# Nanobody mutants against UPF0102 protein A2341_10860

Target, from bacteria: MRETTTRRGQRAESLAATYLEGLGYRIVARNFHARGGEIDIIAFDGEVLCFVEVRSRQGVKFGTPLETIDRRKIRRVATAARSYLEKLERPWPRMRFDAVGIVMSVPPNIELVRDAFEAG

Starting nanobody, numbered sequentially along the chain: QVQLQESGGGLVQAGGSLRLSCAASGGTSRINIMGWFRQAPGKEREFVAASIKLIGYNYYADSVRGRFTISRDNAKNTVYLEMNSLKPEDTAVYYCAARSGRSLLGFGPEEFEFWGQGTQVTVSS

Structure prediction before any mutation:
Amino acid sequence: MRETTTRRGQRAESLAATYLEGLGYRIVARNFHARGGEIDIIAFDGEVLCFVEVRSRQGVKFGTPLETIDRRKIRRVATAARSYLEKLERPWPRMRFDAVGIVMSVPPNIELVRDAFEAG
Amino acid sequence: QVQLQESGGGLVQAGGSLRLSCAASGGTSRINIMGWFRQAPGKEREFVAASIKLIGYNYYADSVRGRFTISRDNAKNTVYLEMNSLKPEDTAVYYCAARSGRSLLGFGPEEFEFWGQGTQVTVSS
Repeated sequence: MRETTTRRGQRAESLAATYLEGLGYRIVARNFHARGGEIDIIAFDGEVLCFVEVRSRQGVKFGTPLETIDRRKIRRVATAARSYLEKLERPWPRMRFDAVGIVMSVPPNIELVRDAFEAG
Repeated sequence: QVQLQESGGGLVQAGGSLRLSCAASGGTSRINIMGWFRQAPGKEREFVAASIKLIGYNYYADSVRGRFTISRDNAKNTVYLEMNSLKPEDTAVYYCAARSGRSLLGFGPEEFEFWGQGTQVTVSS
């Protein structure tokens, strides 16, 4: 049985969500879409509102799933983040951009990078 | 090195308006967050407003929401604070502040890397 790209992405996102919850994140949205952007997971890490990008790949190759996130993807995440913030009933003054990288091995290797957009 | 220069302060009667400017220079391409703090005599420096370049989003302290508007001219690396319906309680030295980081972990002064020298705003009754 051949897994589709969409089903594989949903499985990776579910792994990321479970992993983040195990770290104490409180997930408030998944697959958030806005005009011109999208965010895989939105969650609180304590009082910090986190916009989380999920990346996955099969097997371990040179380079990790969390290789440099390109500028177009950063812009799309930022657009969606703005839309989400504008819909909140009150301003939320603590926010961060995180990334979760998953190597789809057995067992999966999951890496969280907090503040993932700071790295060049 | 990044330098911030404020202008536009002065004396105004209650109910009046002022527009502050803060120009950034010296390696400014990485500046993401620019904003304003203020400090009245005998008080701690407090947050007023901030503009986040990456997401195009502005934050305001509750005490100024609806009266003050922050705006940003990225081509000039300049942030503005339009202050309307001014009250004597708005009297303070206003400081421009900036940081390069793309996260915001609160509005404490410790979150900001670069500071201007301040401009006095005095609102008379």

All structures and binding outcomes here are computed predictions, not measurements.

## Mutant 1

Problem: With the starting binder as the reference, does G56→R + G101→E + R102→S + S103→D favour predicted binding or disfavour it?

Solution: Disfavours it. In the reference's CDR3, R102 grips target F117 and E118, and S103 hydrogen-bonds to target D115. New acids near D115 and E118 may be repelled, but the mutant's placement is uncertain and no change can be singled out.

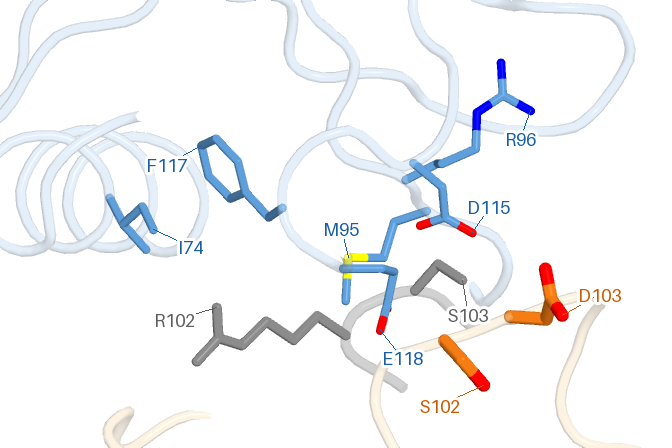
R102→S + S103→D overlaid on the earlier pose near target D115, F117 and E118, with old side chains gray, new ones orange and target residues blue. Here and below, any dashes link polar atoms that lie close in one sampled model; the discussion ignores those that don't recur across predictions.

## Mutant 2

Problem: True or false: L104→M would boost the binder's predicted affinity.

Solution: False; it stays about level. Methionine keeps the backbone hydrogen bond to target M95, though contact with target P93 fades, as does binder I55's with M95. Another flexible hydrophobic residue seems acceptable here. The reference keeps leucine.

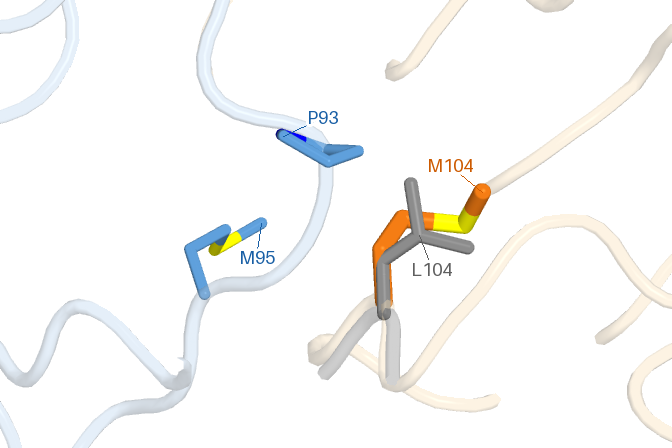
L104→M beside target P93 and M95.

## Mutant 3

Problem: Plainly put, does S103→Y help or harm predicted binding?

Solution: Harms it greatly. Serine sits against target R96 and hydrogen-bonds to D115 and E118. The mutant cannot be placed reliably, suggesting too little room for a ring.

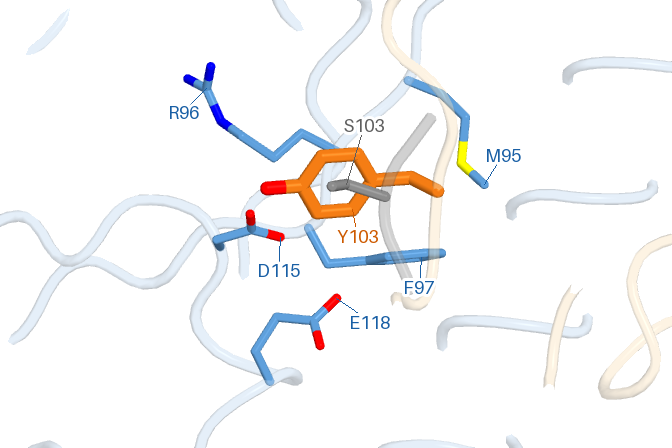
S103→Y overlaid on the earlier pose near target R96, D115 and E118.

## Mutant 4

Problem: Would Y59→K + L104→F + G106→Q + F107→H make the binder better?

Solution: Probably not; it looks far worse, with no dependable pose. Binder Y59, L104 and F107 all rest on target P93, and Y59 also hydrogen-bonds to the target's W92 backbone. Disturbing this largely nonpolar cluster may explain the loss.

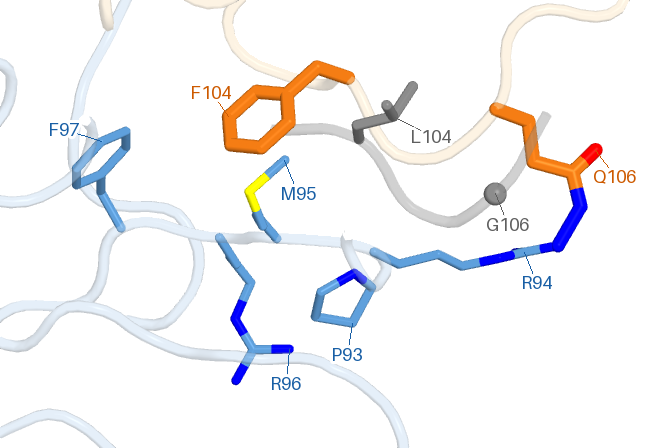
L104→F + G106→Q along target P93 to F97.

## Mutant 5

Problem: Does Y57→N + S103→Y + L104→D + F107→Y favour predicted binding or disfavour it?

Solution: Strongly disfavours it, and the docking is unresolved. S103→Y is damaging enough alone. Removing Y57's ring from target L85 and E86, and placing a charge by target P93, could add to the harm.

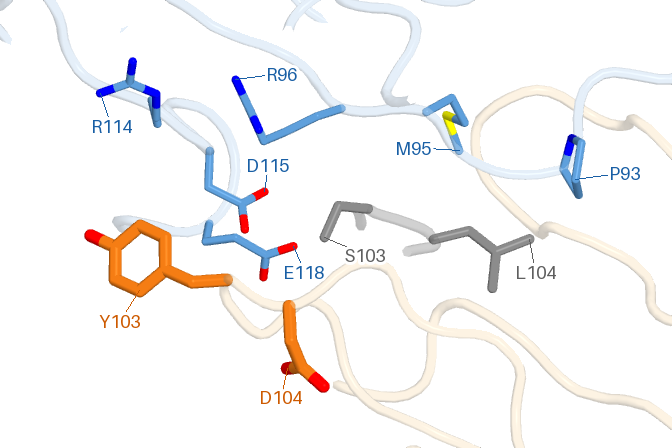
S103→Y + L104→D overlaid on the earlier pose near target P93, M95, R96 and D115.

## Mutant 6

Problem: True or false: Y57→R would raise predicted affinity.

Solution: False; it falls sharply. This CDR2 tyrosine lies against target helix residues L85 and E86, hydrogen-bonding to L85's backbone. Arginine might pair with E86, yet no convincing pose emerges, so the flat ring probably matters.

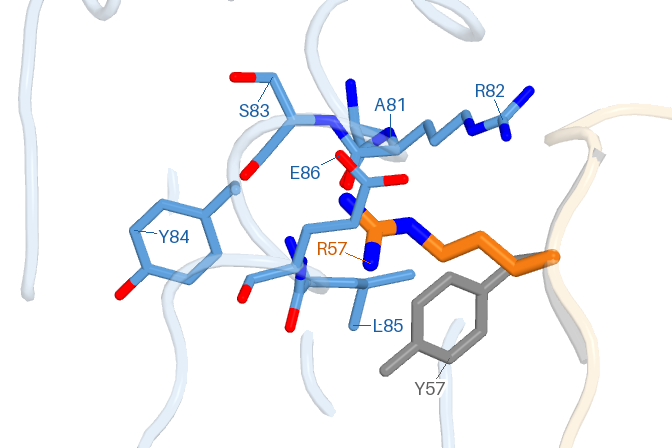
Y57→R overlaid on the earlier pose near target R82, L85 and E86.

## Mutant 7

Problem: Does L54→F + Y57→I + G101→P + L105→W help or harm predicted binding?

Solution: Harms it badly. Larger rings replace the leucines touching target A78, F97 and V48, Y57's hydroxyl disappears, and proline stiffens CDR3. With the pose in doubt, any of these could be responsible.

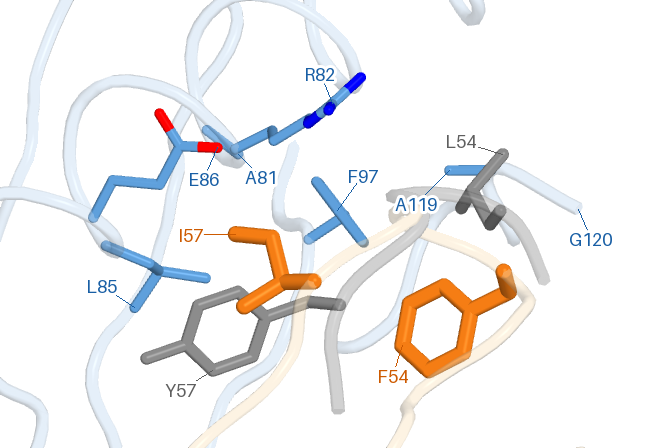
L54→F + Y57→I near target L85, E86 and F97.

## Mutant 8

Problem: Would L54→G improve the binder?

Solution: Probably not; it looks much worse and has no settled orientation. Leucine nestles against target A78 and F97, where helix meets strand. Glycine presumably leaves that hydrophobic patch uncovered and loosens CDR2.

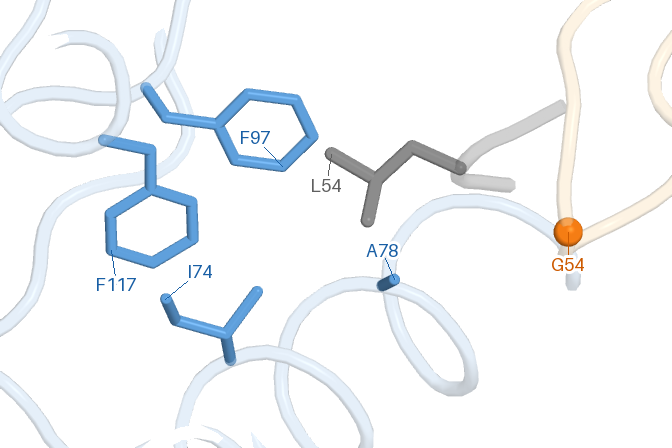
L54→G overlaid on the earlier pose near target A78 and F97.

## Mutant 9

Problem: Does G56→D favour predicted binding or disfavour it?

Solution: Favours it. Glycine offers target R82 only a backbone hydrogen bond. Aspartate keeps it, leans against the arginine and adds a salt bridge, apparently outweighing binder R102's lost backbone bond to target E118. This becomes the reference.

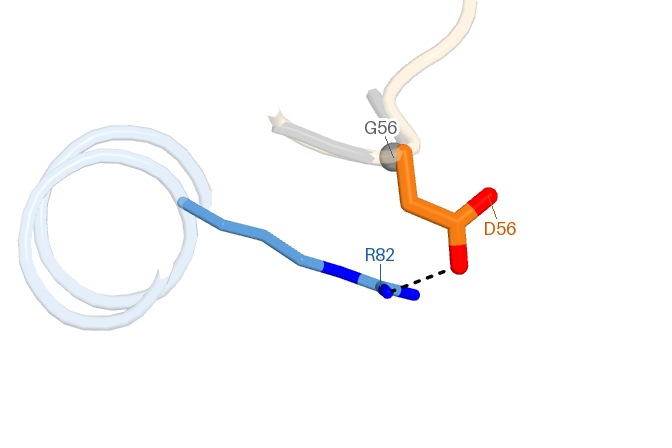
G56→D beside target R82.

## Mutant 10

Problem: True or false: R30→Q would strengthen predicted binding.

Solution: False; it hardly moves. This CDR1 arginine only grazes target A119 and G120, and glutamine makes no lasting contact, so little seems at stake. The reference stands.

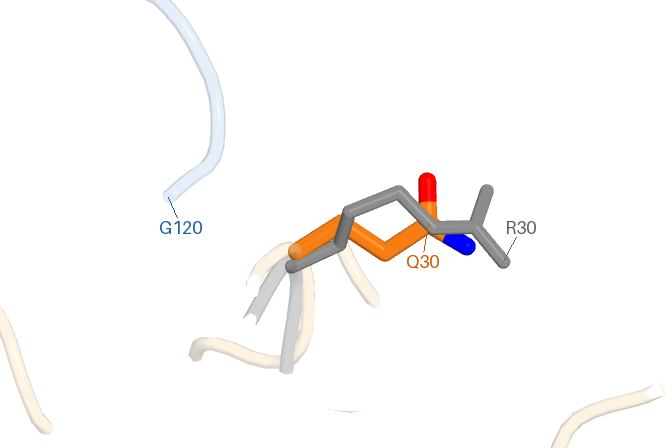
R30→Q near target G120.

## Mutant 11

Problem: Is L104→G predicted to help or harm binding?

Solution: To harm it severely. Leucine's hold on target P93 and M95 goes, along with its backbone bond to M95. Binder S103 and L105 also lose packing, and new contacts elsewhere do not compensate. Since methionine is tolerated, a substantial hydrophobic side chain probably steadies this loop.

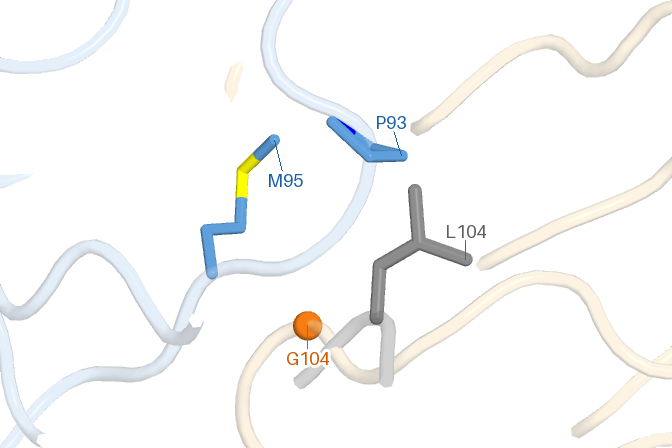
L104→G beside target P93 and M95.

## Mutant 12

Problem: Would I55→V + S100→Y + S103→W + L104→Y make a better binder?

Solution: Probably not; it looks far worse, and its binding mode is unclear. Valine shortens the side chain touching target A78 and M95, while CDR3 gains bulky rings. Tryptophan at 103 is suspect, given tyrosine's effect there, but is not tested alone.

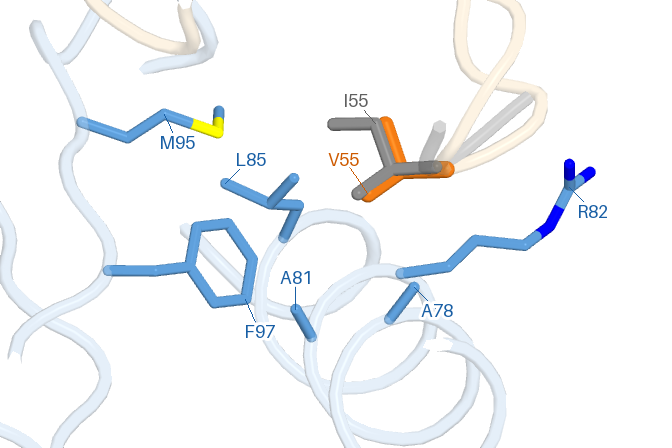
I55→V near target A78, M95 and F97.

## Mutant 13

Problem: Does L105→D favour predicted binding or disfavour it?

Solution: Strongly favours it. Leucine touches target V48, and its backbone hydrogen-bonds to target R94. Aspartate trades these for a salt bridge with R94, while binder R102 and S103 regain backbone bonds to target E118. Matching the arginine's charge seems worth more than the hydrophobic contact. The reference now carries D56 and D105.

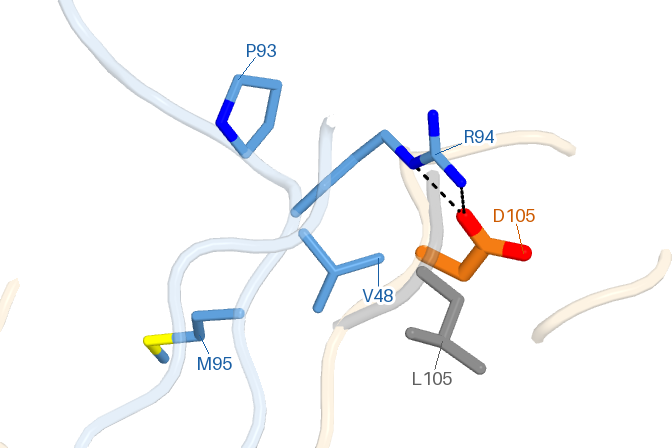
L105→D near target V48 and R94.

## Mutant 14

Problem: True or false: I55→G + D56→E + Y59→F + L104→V would boost predicted affinity.

Solution: False; it drops steeply, leaving no trustworthy pose. The changes trim side chains facing target M95, lengthen the acid paired with R82, and remove the hydroxyl available to W92's backbone. Their separate costs are unknown.

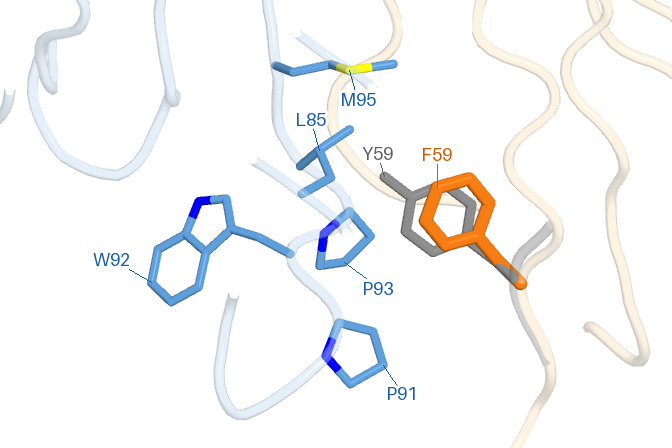
Y59→F overlaid on the earlier pose near target P91, W92 and P93.

## Mutant 15

Problem: Does I33→V + R102→V + S103→A + E111→Q help or harm predicted binding?

Solution: Helps, and all four changes enter the reference. V102 gives up arginine's hydrogen bonds to target F117 and E118 but fits against F97, E118 and A119. A103 stays on target R96 without the backbone bond to E118, and binder L104 leaves target P93. Compact nonpolar residues may suit this stretch, though credit cannot be assigned, even to positions 33 and 111, which make no persistent target contact.

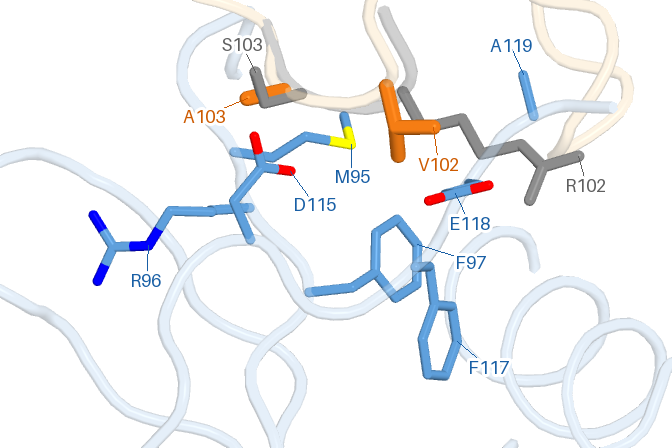
R102→V + S103→A near target R96, F97, E118 and A119.

## Mutant 16

Problem: Would F107→V make the binder better?

Solution: Probably not; it looks worse. Both residues touch target P93, so the contacts alone do not explain it. An aromatic face may cover proline better than valine can.

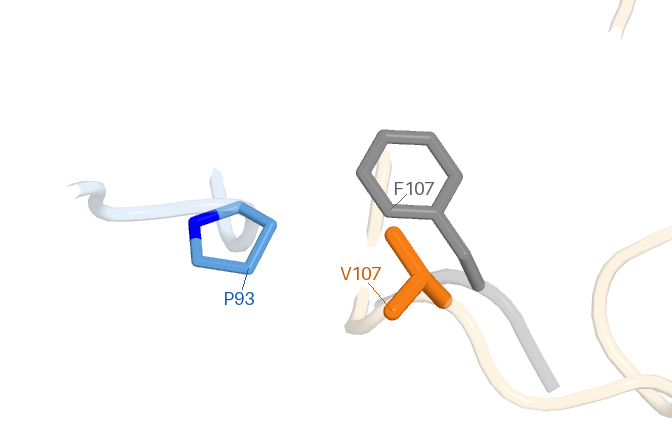
F107→V beside target P93.

## Mutant 17

Problem: Does R30→N + Y59→M + S100→T + G106→L favour predicted binding or disfavour it?

Solution: Strongly disfavours it. Position 59 loses contact with target P91 and its hydrogen bond to W92, while L106 lacks glycine's backbone bond to target P93. Light contacts with target A119 vanish too. The lost bonds are plausible causes, although neither change is isolated.

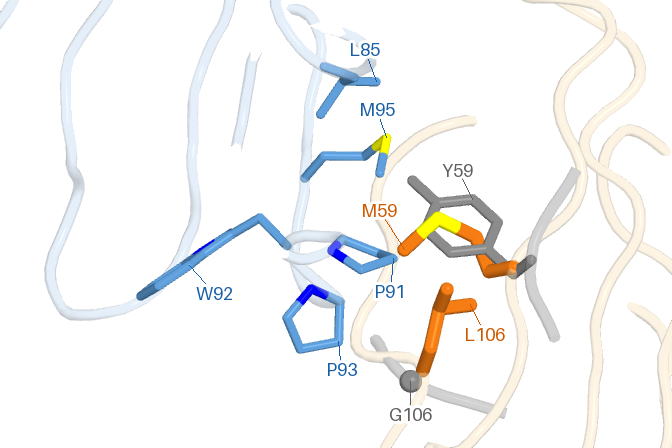
Y59→M + G106→L near target P91, W92 and P93.

## What the predictions favour

The best design is mutant 15, predicted to bind far better than the start through I33→V + G56→D + R102→V + S103→A + L105→D + E111→Q: QVQLQESGGGLVQAGGSLRLSCAASGGTSRINVMGWFRQAPGKEREFVAASIKLIDYNYYADSVRGRFTISRDNAKNTVYLEMNSLKPEDTAVYYCAARSGVALDGFGPEQFEFWGQGTQVTVSS

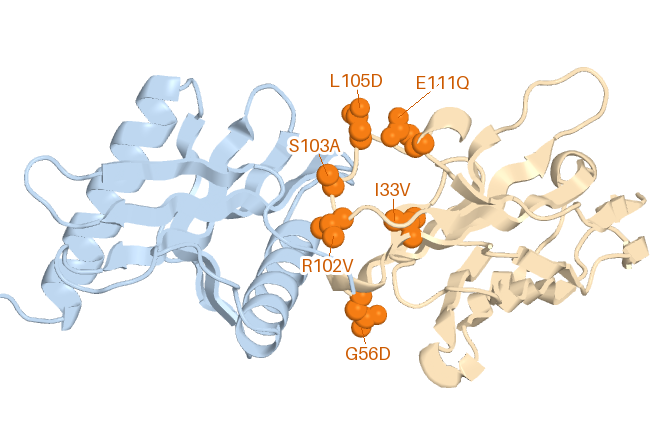
The final complex, with the target pale blue, the binder pale orange and changed side chains as orange spheres.

The predictions favour a hydrophobic centre flanked by acids. Binder L54, I55, V102 and L104 together cover target A78, M95 and F97, while D56 and D105 pair with target R82 and R94. Aromatic residues suit binder position 57, against target L85 and E86, and positions 59 and 107, against target P93.

In CDR3, they favour a small residue at 103 and intact backbone bonds from binder L104 and G106 to target M95 and P93. The clearest things to avoid are glycine at 54 or 104, arginine at 57, a bulky ring at 103 and valine at 107.